# A nanobody against PTS sugar transporter subunit IIC

The nanobody covers a largely hydrophobic helical face, and the loops beside it, on PTS sugar transporter subunit IIC from a Hydrogenedentes bacterium. However plausible they look, the structures and binding effects here are computed, not measured.

Target sequence: MLLGEILHRAVIKTDLEASTKDAAIAELVDSLIEAKDLTPNLRKPVLHALNARERSMSTGMEMGIALPHGTSPDITNLVGALGISTAGIEWQCLDDQPANLIMLLVLPRHEFQVHVRTLAGISHLLNEETFRTALINAPDADTILKLIRKEETGSIFDGFRKRFK

Starting nanobody: EVQLVESGGGLVQAGESLRLSCAASGSLSRVPYAGWYRQPPGKQREGVAAIMGFGLAIYAESVKGRFAISKANAKNTVYLQMNSLRPEDTAVYYCKVLISSPTYWGQGTQVTVSS

Computed backbone of the complex, before any changes:
Amino acid sequence: MLLGEILHRAVIKTDLEASTKDAAIAELVDSLIEAKDLTPNLRKPVLHALNARERSMSTGMEMGIALPHGTSPDITNLVGALGISTAGIEWQCLDDQPANLIMLLVLPRHEFQVHVRTLAGISHLLNEETFRTALINAPDADTILKLIRKEETGSIFDGFRKRFK
Amino acid sequence: EVQLVESGGGLVQAGESLRLSCAASGSLSRVPYAGWYRQPPGKQREGVAAIMGFGLAIYAESVKGRFAISKANAKNTVYLQMNSLRPEDTAVYYCKVLISSPTYWGQGTQVTVSS
Repeated sequence: MLLGEILHRAVIKTDLEASTKDAAIAELVDSLIEAKDLTPNLRKPVLHALNARERSMSTGMEMGIALPHGTSPDITNLVGALGISTAGIEWQCLDDQPANLIMLLVLPRHEFQVHVRTLAGISHLLNEETFRTALINAPDADTILKLIRKEETGSIFDGFRKRFK
Repeated sequence: EVQLVESGGGLVQAGESLRLSCAASGSLSRVPYAGWYRQPPGKQREGVAAIMGFGLAIYAESVKGRFAISKANAKNTVYLQMNSLRPEDTAVYYCKVLISSPTYWGQGTQVTVSS
């Protein structure tokens, strides 16, 4: 699954209004509902799953990245939302820095390997500093989509995907 | 080419702990993926735990809360801490690492949990 296929303009928030972890997760879930990627009745159980996962172990990583994620048995396809916070949001990141790039995922119930392949692919894509910086500084959602799709069609990332099966 | 050597397996009683190690001959810094898989007797290999390039850990539901994966880049080693072991955790445990190409597997280490 490619991020460029999951994301679309309506689920990319180039300037998150939220200043806290819980608010950012809610803002991104609400963007999924507005985009009709999630039905409104899933808001409560999806937020519960995401927040429970965060409480068990924070998804704040290094380099200003957070990957909040949770599982919902009531969806058949992975959905995701991307949020940018220039000021940064406290996410208990591994390097003690705030999160500037928040990639939220709601995964259907799948085998371990499907979840690993998805999250490893995103982690690999975000590994390059110049790419992360370009996303954070992008002026709009269309620019973010173009950057992601270009990076995912590059030979380096395509080679990663073929090797990971 | 990277070589992977697993160690730390053995025979233990239910409720006890083991720590598996996977020593890599090359650098594990910023590798996109390192993980542990297991093959129970007479069953297919299944995923146990994985750690992503930025330190995100993922677990199979059957081991969540009992197992912990970690990576020590200074030692080029991936660990699997296995607590509260159960007889159904009996399996050959394999380390898997993706660096560039191809994906690398270790030879496996046997874990046997008796009741």

Numbering runs sequentially along each chain, without an antibody scheme. The binder's CDR2 lies across target Val116, Leu119 and the Met61 loop, CDR1 meets His124 and Phe160, and CDR3 reaches Arg163. Each mutant is compared with the parent sequence, meaning the best design so far.

## The central helix

When P32I+G53I is applied, predicted binding stays about the same. In CDR1, Ile32 meets target His124 and Phe160 just as proline did, while Ile53 in CDR2 only grazes target Ser123 and Asn127. Neither mutation is kept.

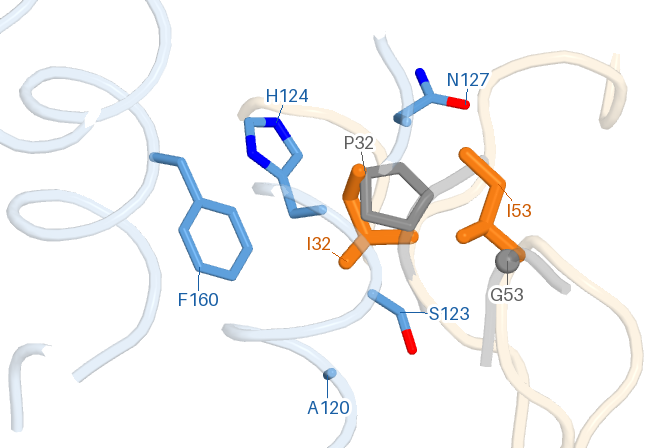
P32I+G53I near target Ser123, His124, Asn127 and Phe160, with old side chains gray, new ones orange and target residues blue. Here and below, any dashes link polar atoms that lie close in one sampled model; the text follows the consensus of the predictions, so the two can differ.

The M52L+I99F+S100T mutant is predicted to bind better and becomes the parent sequence. Binder position 52 keeps target Ala120 and trades Val116 for Leu119, so branched leucine may fit this nonpolar patch well. In CDR3, the backbone hydrogen bond to target Arg163 passes from position 100 to Phe99. The credit cannot be divided.

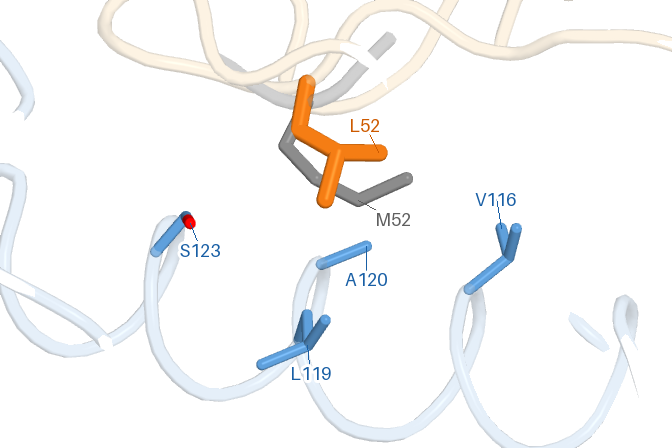
M52L beside target Val116, Leu119, Ala120 and Ser123.

Against this new parent sequence, A50T+G53E is expected to bind more weakly. Thr50 retains alanine's contact with target Val116, and Glu53 gains a hydrogen bond to target His124. However, binder Pro32 loses His124, Tyr33 loses Val116 and Phe54 loses Glu62, which may outweigh the new bond.

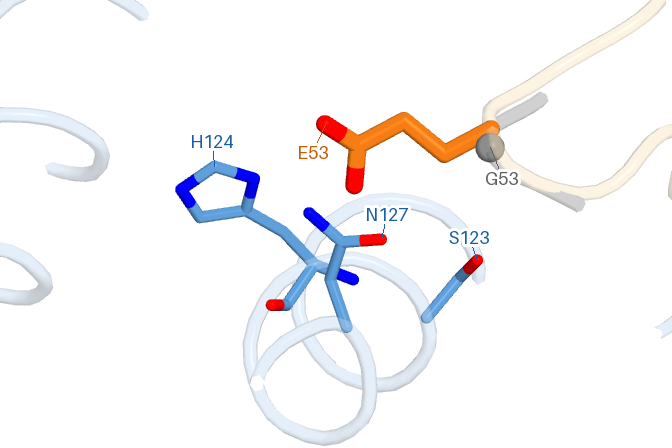
G53E beside target Ser123, His124 and Asn127.

A50D+L52F+F54Y is probably far looser than the parent sequence. The complex cannot be placed reliably, so there are no new contacts to read. Aspartate would put a charge against target Val116, and the other two mutations enlarge side chains already touching the target; any could be responsible.

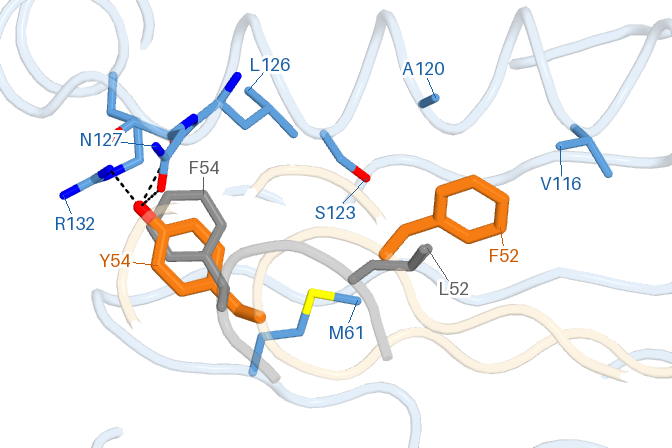
F54Y and L52F near target Met61, Ala120, Ser123 and Asn127.

With P32N+Y33K+F54I installed, the nanobody is predicted to be a far poorer binder, again without a dependable binding mode. Binder Pro32 and Tyr33 covered target His124, Phe160, Val116 and Phe164, a surface that may suit asparagine and lysine poorly. The effect of replacing binder Phe54 cannot be separated out.

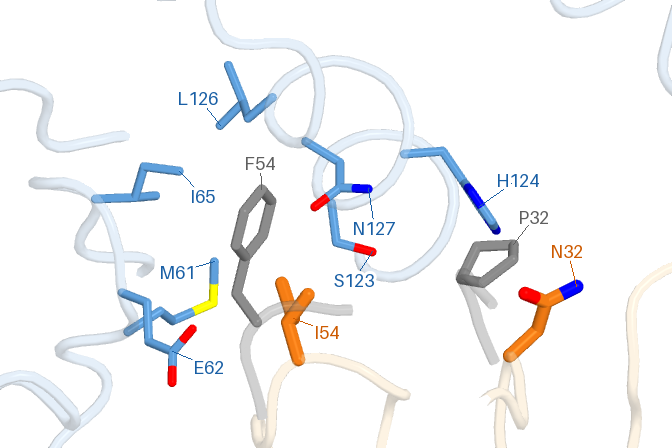
F54I and P32N near target Met61, Ile65, His124 and Asn127.

## The Met61 loop and the Arg163 edge

Applying G55L+S101D should weaken binding. Leu55 rests against target Leu94, which glycine only brushed, but neighbouring binder Phe54 loses target Glu62 and Leu126, and binder Tyr59 loses Met57. Asp101 remains peripheral, although binder Thr100 and Thr103 gain hydrogen bonds to target Arg163. The added bulk may displace CDR2.

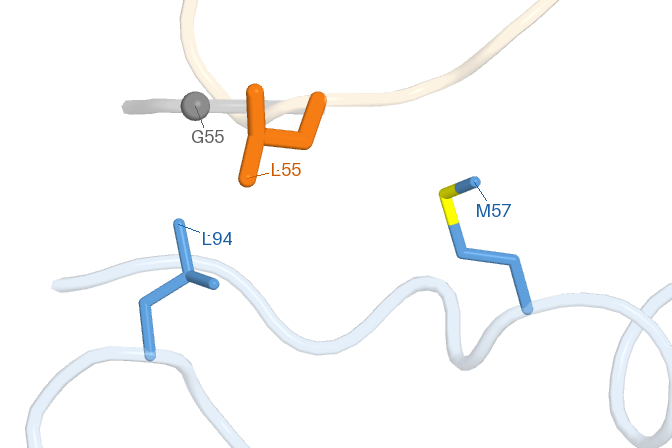
G55L beside target Met57 and Leu94.

The verdict on L56F+L98I is a large predicted loss. Phe56 adds target Leu67, His69 and Leu119 to leucine's Thr59 and Met61, but Ile98 keeps only Phe164, giving up Phe160 and Arg163. Binder Pro32, Tyr37 and Ala50 also lose contacts, suggesting that the extra local packing comes with a poorer overall fit.

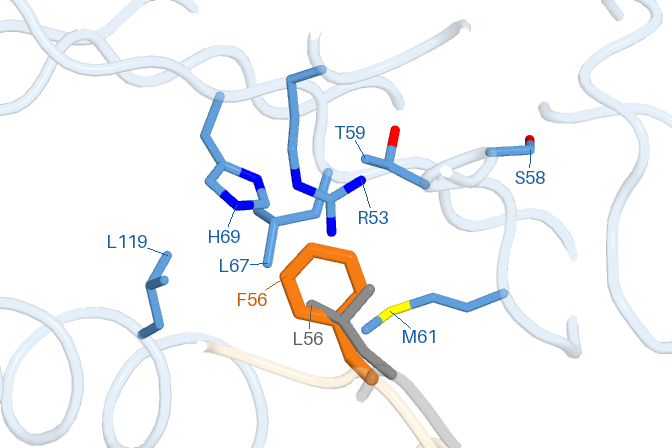
L56F among target Thr59, Met61, Leu67, His69 and Leu119.

Compared with the parent sequence, P32Y+F54S+T100W is modelled as much weaker. Ser54 retains only target Met61 from phenylalanine's broad patch. Tyr32 hydrogen-bonds to target His124 but leaves Phe160, and Trp100 also settles against His124. Two large rings there may disturb CDR3, since binder Leu98 loses Phe160 and Phe99 loses its bond to Arg163.

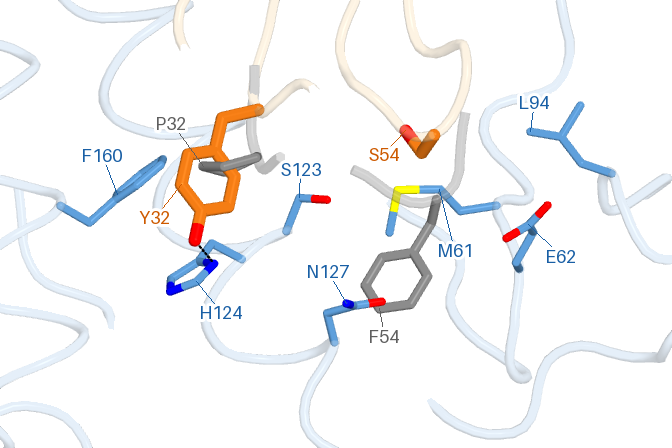
F54S and P32Y near target Met61, Glu62, His124 and Phe160.

F54E+Y59S+L98R probably binds far more loosely, and no trustworthy complex emerges. Charge repulsion is plausible, because binder position 54 adjoins target Glu62 and position 98 adjoins target Arg163. Ser59 also removes the ring that lay against target Met57.

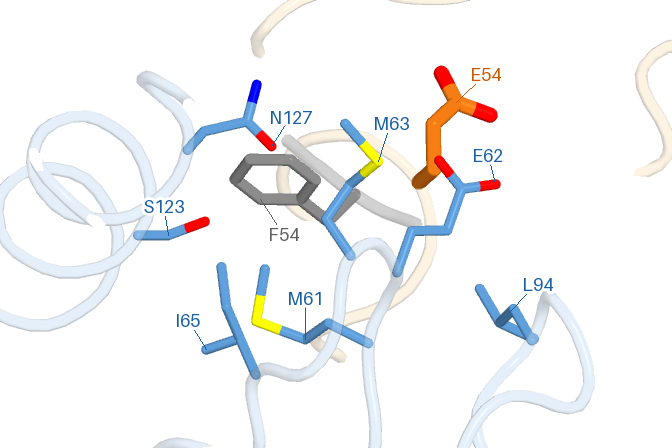
F54E near target Met61, Glu62, Met63 and Ile65.

With F99Y+S101N in place, the nanobody should be an equivalent binder. The backbone hydrogen bond to target Arg163 moves from position 99 to Asn101. Binder Arg30 gains hydrogen bonds to target Asn127 but approaches the like-charged Arg132, perhaps cancelling the benefit. The parent sequence stays.

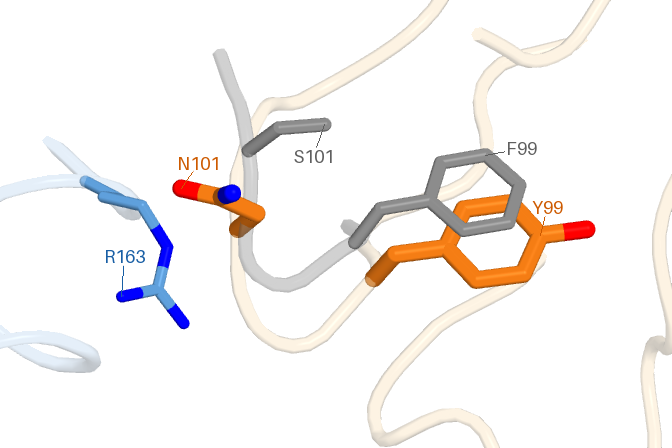
S101N and F99Y beside target Arg163.

When L56A+T100N is introduced, predicted binding weakens sharply. Ala56 no longer holds target Thr59 and Met61, and binder Phe54 slips off Met63 and Ile65. Asn100 gains a backbone hydrogen bond to target Arg163, apparently too little to offset the lost hydrophobic packing.

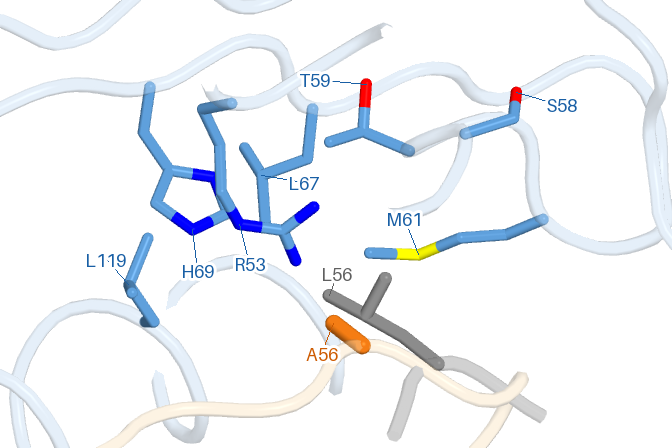
L56A near target Thr59, Met61, Leu67 and His69.

## Across the helical face

P32I+F54G is predicted to be beneficial and is carried forward. Ile32 preserves the contacts with target His124 and Phe160, while Gly54 merely skims the surface that phenylalanine covered. Contacts also disappear at binder Tyr37, Leu98 and Phe99, so packing does not explain the gain. Glycine may let CDR2 adopt a more comfortable backbone conformation.

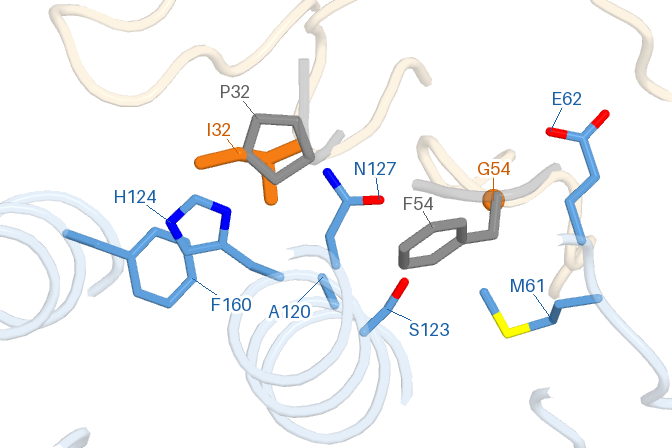
F54G and P32I near target Met61, Glu62, His124 and Phe160.

Set against that parent sequence, I58N+S101D is expected to bind far more weakly, with no reliable placement. Binder Ile58 sat among target Phe112, His115, Val116 and Leu119, where an amide would probably be costly to bury. Position 101 had only a glancing contact with target Arg163, making it the less likely cause.

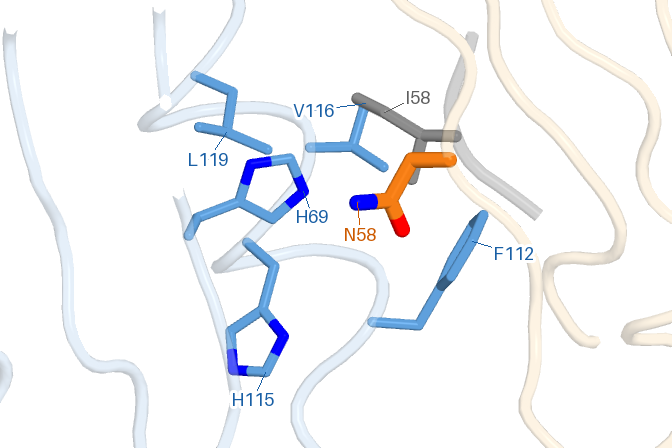
I58N among target Phe112, His115, Val116 and Leu119.

G53I+S101D+P102G is probably tighter and becomes the parent sequence. Ile53 now lies against target Ser123 and Asn127, where glycine made no lasting contact. Binder Leu52 gains Ser123 and Leu98 recovers Phe160, while positions 101 and 102 still only brush Arg163. G53I brought no gain alongside P32I earlier, so Gly54 may have made room for it, though the CDR3 mutations could also contribute.

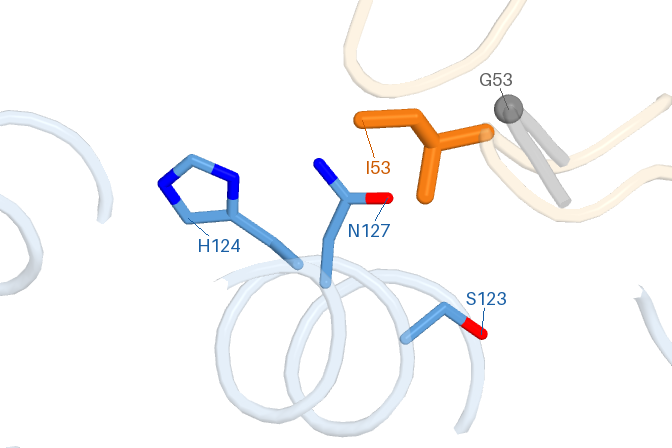
G53I beside target Ser123, His124 and Asn127.

With I58L+L98E installed, the nanobody is predicted to be a superior binder, and both mutations are kept. Leu58 preserves the contacts with target Phe112, Val116 and Leu119. Glu98 still lies against target Phe160 and Phe164 and adds a salt bridge to Arg163, a plausible source of the gain. Binder Ile32, Phe99 and Thr100 also gain contacts, while Tyr37 loses target Phe112.

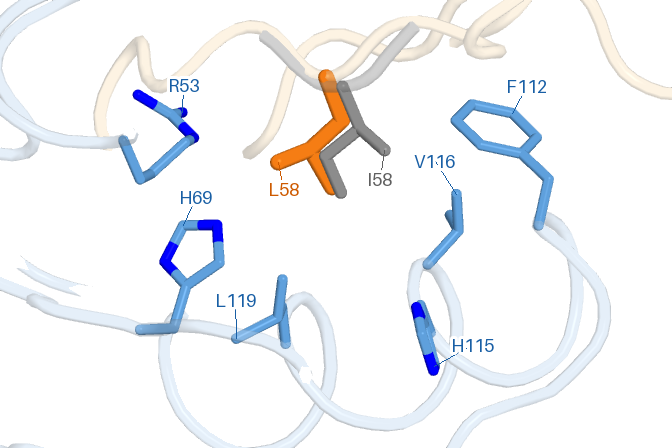
I58L among target Phe112, His115, Val116 and Leu119.

## What the target wants

The best design carries P32I+M52L+G53I+F54G+I58L+L98E+I99F+S100T+S101D+P102G. It is predicted to bind far better than the starting nanobody, with a confidently modelled interface.

Final nanobody: EVQLVESGGGLVQAGESLRLSCAASGSLSRVIYAGWYRQPPGKQREGVAAILIGGLALYAESVKGRFAISKANAKNTVYLQMNSLRPEDTAVYYCKVEFTDGTYWGQGTQVTVSS

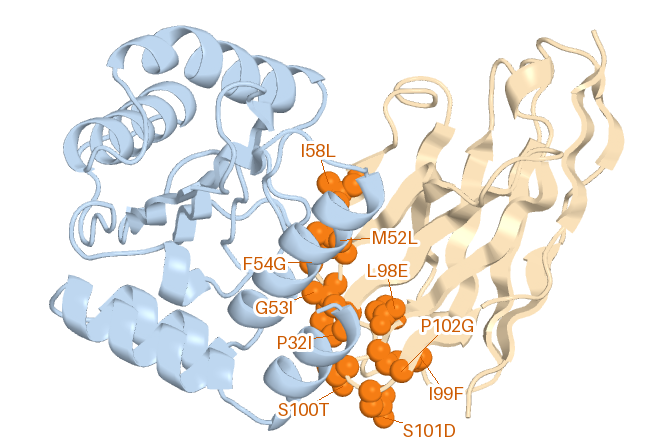
The final complex, with the target pale blue, the binder pale orange and side chains that differ from the start as orange spheres.

The predictions favor aliphatic side chains along the central helix: binder Ile32, Ala50, Leu52, Ile53 and Leu58 cover the target from Phe112 to Asn127. Binder Tyr33 and framework Tyr37 add hydrogen bonds to target Gln113. At the target's loop, they favor leucine at binder position 56, tyrosine at 59 and glycine at 54, whose backbone bonds to that of target Glu62 in the final model. In CDR3, they favor glutamate at 98 facing target Arg163, supported by backbone hydrogen bonds from positions 99 and 100.

Since every mutant combines mutations, the warnings are inferences. The predictions argue against polar or charged groups at binder positions 32, 50 and 58, lysine at 33, arginine at 98, extra bulk at 55, and either a ring or a much smaller side chain at 56. An added contact appears worthwhile only when the rest of the interface stays seated.